Substitutions in a minibinder against endoribonuclease YbeY

The target was endoribonuclease YbeY from a Gammaproteobacteria bacterium.

Target sequence: MIQVAIQDASDLVPEAELSGAGIRELVRSSLTRFTREGAVTVRLVEEAESRELNRRWRGVDRPTNVLAFPSDRELGEIGDIVICMPLVRSESGGRGSTPAAHLAHLVVHGSLHLAGLDHHDPKQARAMESLESELLTQAGWPDPWAEERE

Starting binder: MRRRRLSPAQLAYVKAIIEVLERIVREFERKREREGLTPEEARLYALYRRWWFRMLVAWFDGRSQ

Predicted complex (target, then binder):
């Protein structure tokens, strides 16, 4: 079984529309076709922590909406996902979506990165986007790529 | 106050550990880019990356009021 821990290190509470149980289910559904067991941590953070992690991890000195930190599955761990909650709110406003729907998408996106999926080229990007659409719509969330396909 | 706040000396100590782990992780990354990692090296790299990440989280949590 995939075990999911949630660490809320932000002052923002997204529980009204996407519960901790909802986050855990999105992580599990995203990973179950790739692995049967392991541990994932989803950490919700403020801009300062996101910025420092992004600076140290990717060499970019600004906050980012999601970071994925893969681990070694032989150690019983899949990895960690860090989501910047202020960016979830600001980016959802600009997209015409809700913070909960955007959070759901970033959780799936980060989970697929932990599984080894990538979007470096257009073919990989389309494959990852198709899987994101499938996972989110099956879980009752809007398709984040619907307008892109029109 | 229930959550543990770290003293300035404890924060400095944690930060020193982060810097050591970061050097180790970057050495593994350089080797991976140059020639790849053996399976054992990949396991050690994953362990050090996770320890480095966990120490960063502890440092951030220890700074919180």
């Amino acid at each position: 079984m995939i075990q999911v821990a949630i660490q809320d290190a932000s002052d923002l509470v997204p529980e009204a529309e996407l519960s901790g149980a909802g986050i855990r289910e999105l992580v599990r559904s995203s990973l179950t076709r790739f692995t049967r067991e392991g541990a994932v941590t989803v950490r919700l953070v403020e801009e300062a922590e996101s910025r420092e992690l992004n600076r140290r991890w990717r060499g970019v000195d600004r906050p980012t909406n999601v970071l994925a930190f893969p681990s070694d599955r032989e150690l019983g761990e899949i990895g960690d996902i860090v989501i910047c909650m202020p960016l979830v709110r600001s980016e959802s406003g600009g997209r015409g979506s809700t913070p909960a729907a955007h959070l759901a998408h970033l959780v799936v996106h980060g989970s697929l990165h932990l599984a080894g999926l990538d979007h470096h080229d257009p073919k990989q990007a389309r494959a990852m986007e198709s899987l994101e659409s499938e996972l989110l719509t099956q879980a009752g969330w809007p398709d984040p790529w619907a307008e892109e396909r029109e | 106050m229930r959550r543990r706040r770290l003293s300035p000396a404890q924060l400095a100590y944690v930060k020193a550990i982060i810097e050591v782990l970061e050097r180790i992780v970057r050495e593994f990354e350089r080797k991976r880019e140059r020639e790849g990692l053996t399976p054992e090296e990949a396991r050690l790299y994953a362990l050090y990356r996770r320890w480095w990440f966990r120490m960063l989280v502890a440092w951030f949590d220890g700074r919180s009021q």

Every structure and outcome here reflects a computed view of the interface, not a laboratory measurement.

Trial 1. The starting design served as the first reference. L56R replaced a leucine on binder helix 2 that lay against target L53 and R56. Predicted binding dropped. The variant could not be placed reliably, probably because a positive charge suited neither the target's leucine nor its arginine.

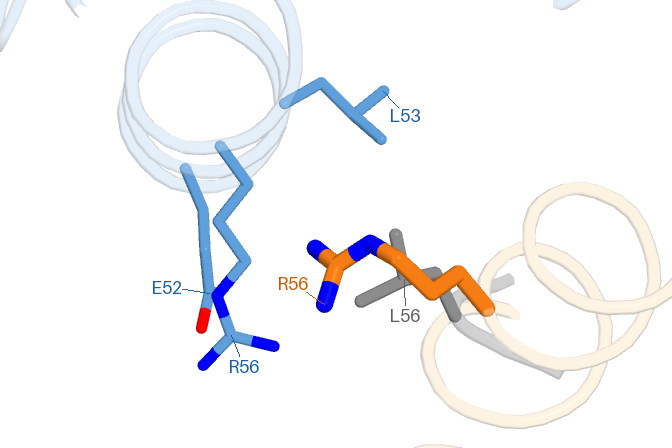
Binder substitution L56R, with the old side chain in gray, the new one in orange, and target E52, L53 and R56 in blue. Dashes in these pictures mark polar contacts in a single prediction; the text counts only contacts that most of the models share.

Trial 2. R50Q/W52L/L56D altered helix 2, where R50 had engaged target S71, E77 and D80, W52 had covered target R56 and W57, and L56 had met target L53 and R56. The modelled interaction suffered. No clear binding mode emerged, and lost salt bridges or lost nonpolar packing could each have been responsible.

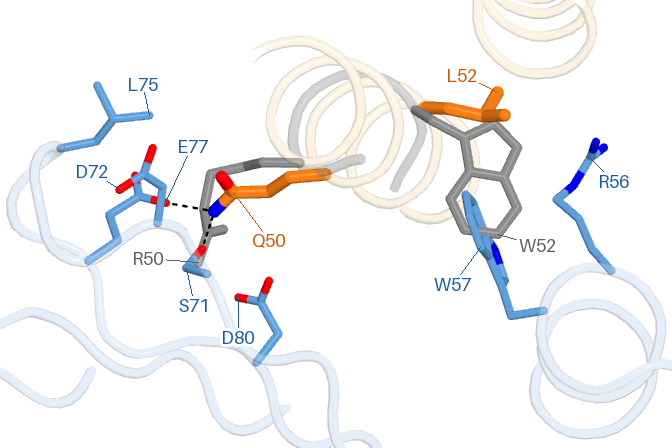
Binder substitutions R50Q/W52L near target R56, W57, S71, E77 and D80.

Trial 3. I17S changed a helix 1 isoleucine that had no consistent contact with the target. Predicted recognition was about equal to that of the reference, which was retained. Serine found no partner either, which likely explained the indifference.

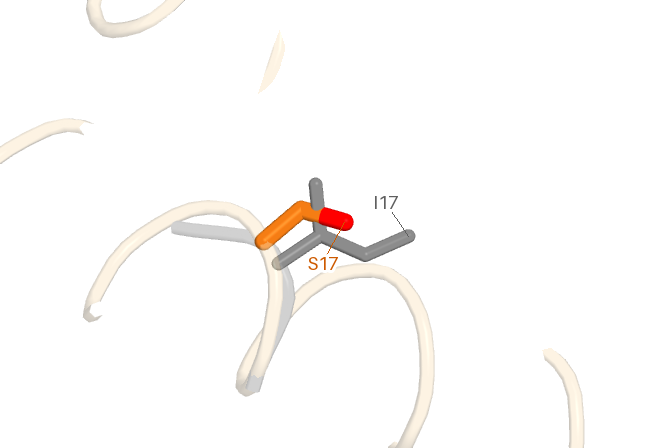
Binder substitution I17S, with no target residue close enough to draw.

Trial 4. R43K/R49K/L56Q changed three helix 2 residues: R43, paired with target E74; R49, contacting target W57 and the P70 backbone; and L56, against target L53 and R56. Computed affinity slipped, and the binder's placement became uncertain. The lysines preserved charge, so the cause may have been the loss of arginine's hydrogen-bonding geometry, the polar glutamine, or both.

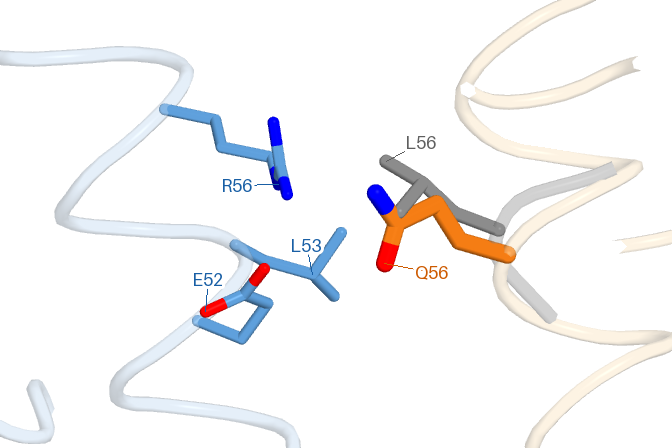
Binder substitution L56Q near target E52, L53 and R56.

Trial 5. L56F put an aromatic ring in place of the leucine beside target L53 and R56. Binding held roughly steady in the prediction, and the reference stayed. The ring kept both partners and reached target E52, which binder F60 relinquished. Binder W52 gained target L53, while binder D61 came near the like-charged target E49. The site apparently tolerated a larger nonpolar residue.

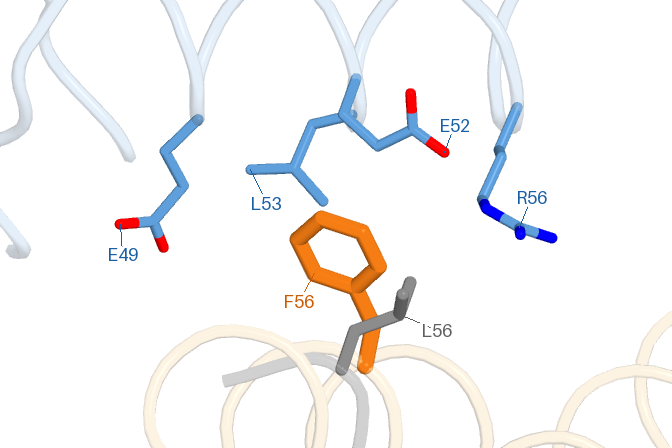
Binder substitution L56F near target E49, E52, L53 and R56.

Trial 6. R54Y removed a helix 2 salt bridge to target D80. The modelled interaction was essentially unaffected, and the substitution was not kept. Tyrosine only grazed target E77, while binder R3 gained a hydrogen bond to the target A9 backbone. The bridge was perhaps dispensable, or its loss was offset.

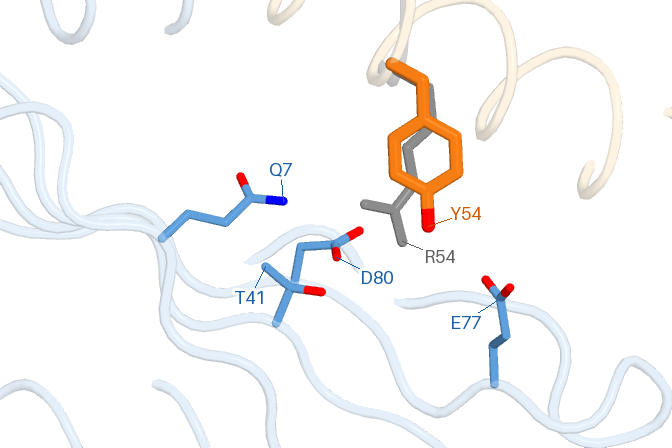
Binder substitution R54Y near target Q7, T41, E77 and D80.

Trial 7. R43K/R49Y/R50Y replaced helix 2 arginines that together had contacted target W57, P70, S71, E74, E77 and D80. Predicted recognition was poorer than in the reference. Without a dependable complex to inspect, I could only suspect that bulky, neutral tyrosines fitted this acidic stretch badly, though the lysine may also have contributed.

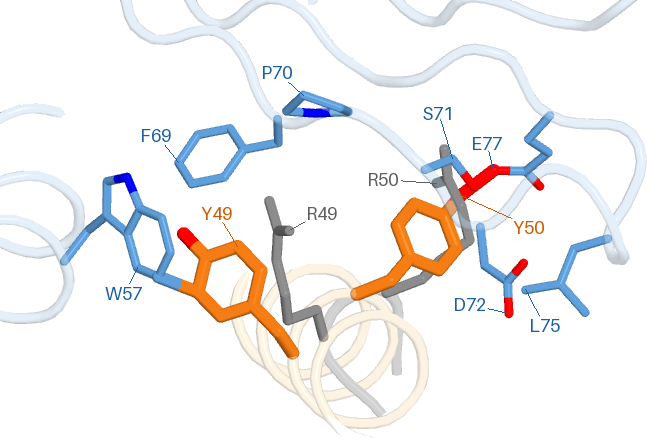
Binder substitutions R49Y/R50Y near target W57, F69, P70, S71 and E77.

Trial 8. E22D/E29R/A42K involved both helices. On helix 1, E22 had paired with target R56 and E29 had brushed target W57; on helix 2, A42 had no regular partner. Predicted affinity climbed sharply, and this variant became the reference. D22 kept the salt bridge, R29 lay against target W57 and hydrogen-bonded to its backbone, and K42 just reached target D72. Binder R49 gained target F69 and a bridge to D80, while binder F53 lost target L53. Arginine's grip on the tryptophan and the added positive charge were plausible causes, but this trial could not separate them.

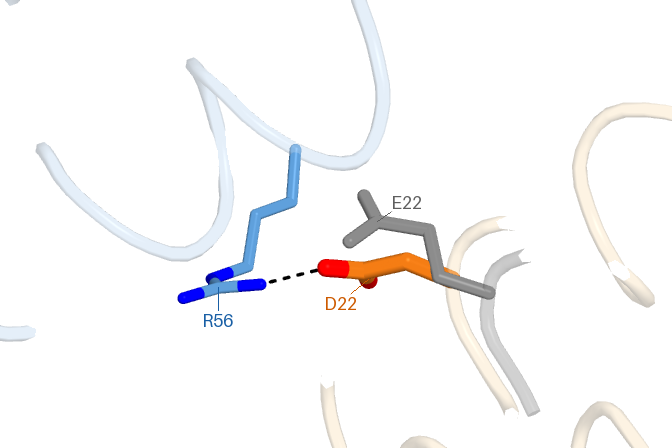
Binder substitution E22D beside target R56.

Trial 9. V57I enlarged a helix 2 valine that rested on target R43. Modelled binding dropped, so valine stayed. Isoleucine touched the same residue, and the contacts did not explain the loss.

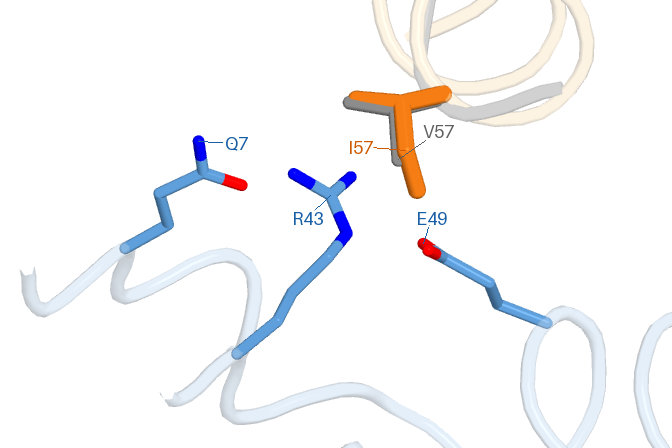
Binder substitution V57I near target Q7, R43 and E49.

Trial 10. R50N/R54E replaced two helix 2 arginines that, in the current reference, both formed salt bridges with target E77. The predicted interaction benefited, and the pair was carried forward. N50 hydrogen-bonded to target S71, and binder R49 gained a hydrogen bond to the target F69 backbone. E54 sat near target E77, normally an unfavorable pairing. A better fit along the neighboring target segment may have outweighed that repulsion, although neither substitution was tested alone.

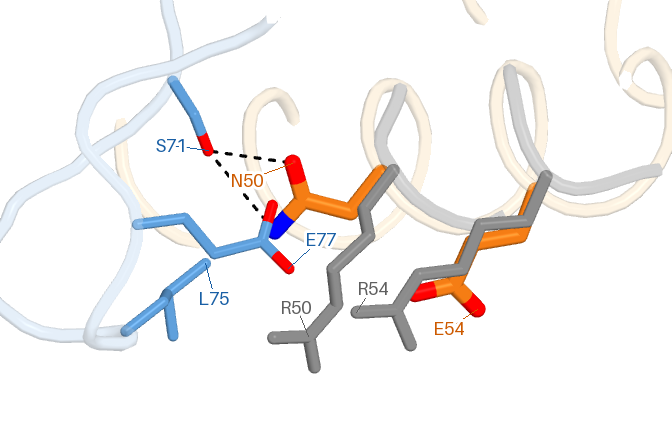
Binder substitutions R50N/R54E near target S71, L75 and E77.

Trial 11. R29E restored the original helix 1 glutamate where arginine had held target W57 through packing and a backbone hydrogen bond. Computed recognition was far poorer than in the reference, with no well-defined complex. Glutamate cannot donate a hydrogen bond to a backbone carbonyl, and it added negative charge facing a largely acidic site. This single reversal suggested that R29 had contributed to the gain in trial 8.

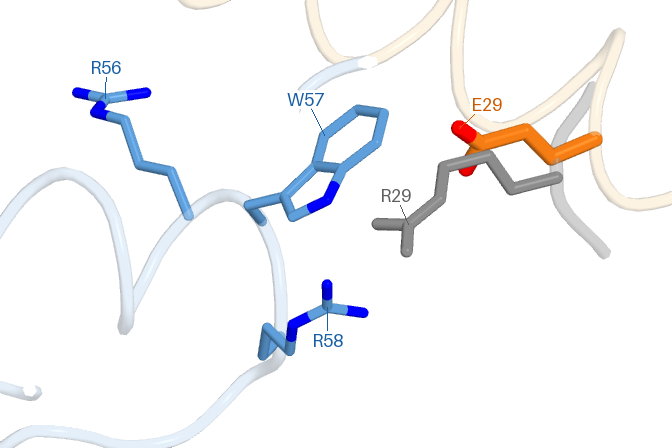
Binder substitution R29E near target R56, W57 and R58.

Trial 12. W52I/F60R removed two helix 2 aromatics: W52 had lain against target R56, W57 and F69, and F60 against target E49, E52 and L53. Expected affinity fell steeply, and the binder had no convincing position. Losing broad ring surfaces was the likely cause, though the cost could not be assigned to either one.

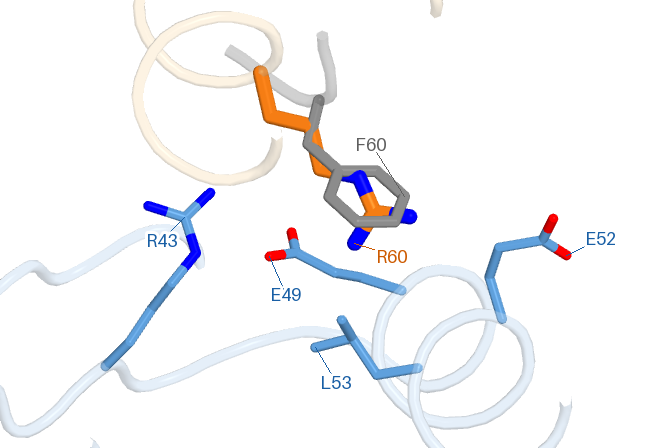
Binder substitution F60R, laid onto the earlier design's pose, near target R43, E49, E52 and L53.

Trial 13. A46N lengthened a helix 2 alanine that touched target D72. Predicted binding rose, making this the new reference. Asparagine nestled against target S71, D72 and E77 and hydrogen-bonded to the D72 backbone. Binder K42 now met target D72 and bridged to E74, and binder Y45 bonded to the target P70 backbone, although binder N50 lost its bond to S71. A small amide seemed well suited to this polar loop.

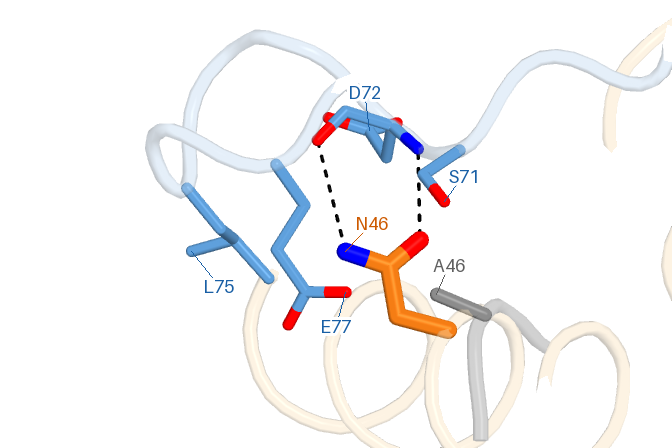
Binder substitution A46N near target S71, D72, L75 and E77.

Trial 14. L56R/V57T made two helix 2 positions more polar, where L56 had contacted target L53 and R56, and V57 target R43. The modelled interaction suffered badly, leaving no trustworthy arrangement. The arginine probably hurt as it had in trial 1; the threonine's share remained unknown.

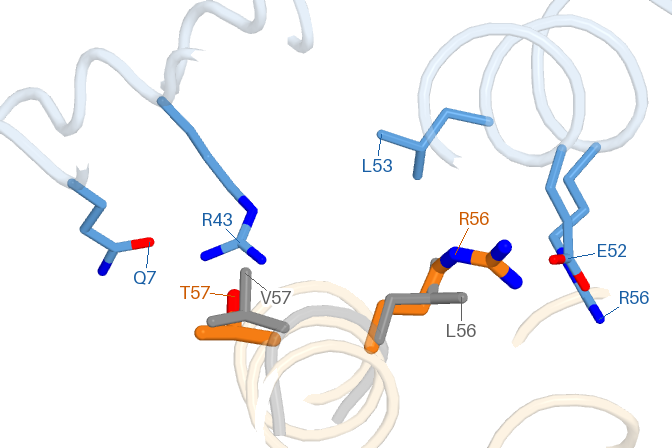
Binder substitutions L56R/V57T, laid onto the earlier design's pose, near target R43, E52, L53 and R56.

Trial 15. I18W/L56S enlarged a helix 1 residue that skimmed target R56 and shrank the helix 2 leucine against target L53 and R56. Predicted affinity slipped. W18 settled against target E52 and R56, but S56 scarcely reached target L53, which exchanged its contact with binder F60 for one with binder W52. The added tryptophan apparently could not make up for the missing leucine.

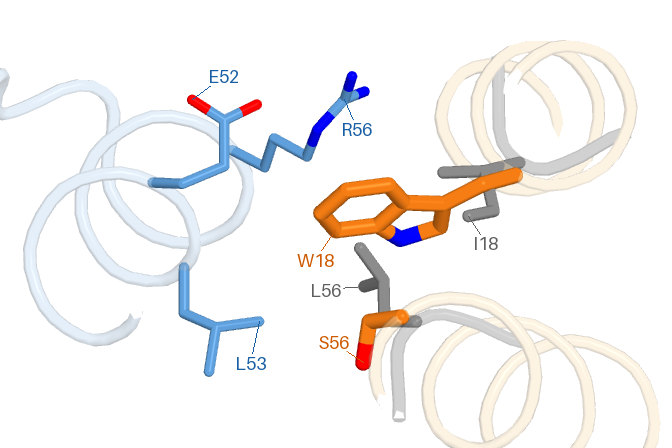
Binder substitutions I18W/L56S near target E52, L53 and R56.

Trial 16. R2P/K15E/W52H changed a loop arginine bonded to the target D8 backbone, a helix 1 lysine marginally touching target R56, and the helix 2 tryptophan against target W57 and F69. Predicted recognition was poorer than in the reference. P2 had no lasting contact, E15 remained peripheral, and H52 only brushed target W57. Binder I18 took over target R56 from binder L56, and binder R49 gained packing against target F69. The smaller ring was a plausible culprit, but so were the lost hydrogen bond and the more negative charge.

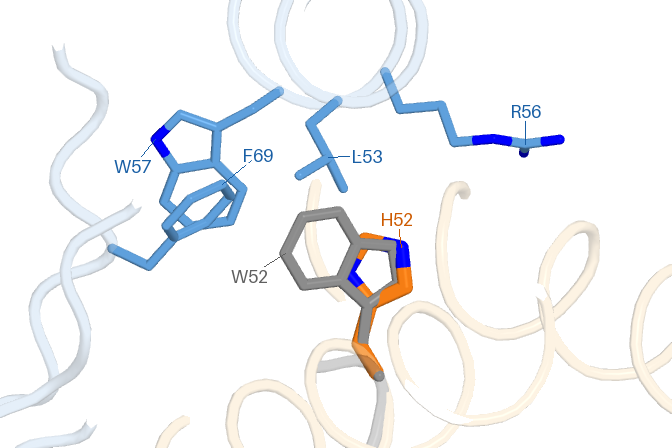
Binder substitution W52H near target L53, R56, W57 and F69.

The best design came from trial 13. It carried E22D/E29R/A42K/A46N/R50N/R54E and was predicted to bind far better than the starting design, with a confidently modelled interface.

Final binder: MRRRRLSPAQLAYVKAIIEVLDRIVREFRRKREREGLTPEEKRLYNLYRNWWFEMLVAWFDGRSQ

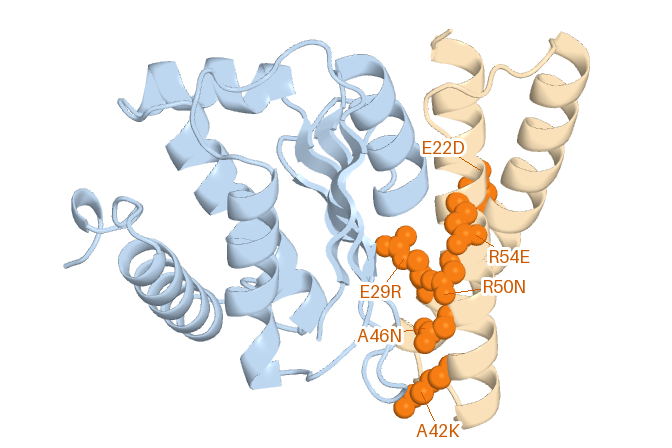
The whole final complex, with the target in pale blue, the binder in pale orange, and side chains that differ from the start as orange spheres.

The predictions favored a nonpolar face on binder helix 2: W52 against target W57 and F69, leucine or phenylalanine at 56 against target L53 and R56, valine at 57 against target R43, and F60 against target E49, E52 and L53. Binder F53, against target T41, F69, D80 and V82, and binder D61, paired with target R43, completed this face but were never varied.

Around it, the predictions favored polar side chains that reached the target's backbone: arginine at binder 29 for target W57 and asparagine at binder 46 for target D72, each supported by a single substitution. Binder D22, K42 and R49 supplied complementary charges for target R56, E74 and D80, respectively, and binder N50 ended up hydrogen-bonded to target E77, though their individual worth was not isolated. Not every salt bridge was needed, as binder positions 50 and 54 showed. The binder changes to avoid, on these predictions, were charged or polar residues at 56, glutamate at 29, isoleucine at 57 and, less certainly, loss of the large aromatics at 52 and 60.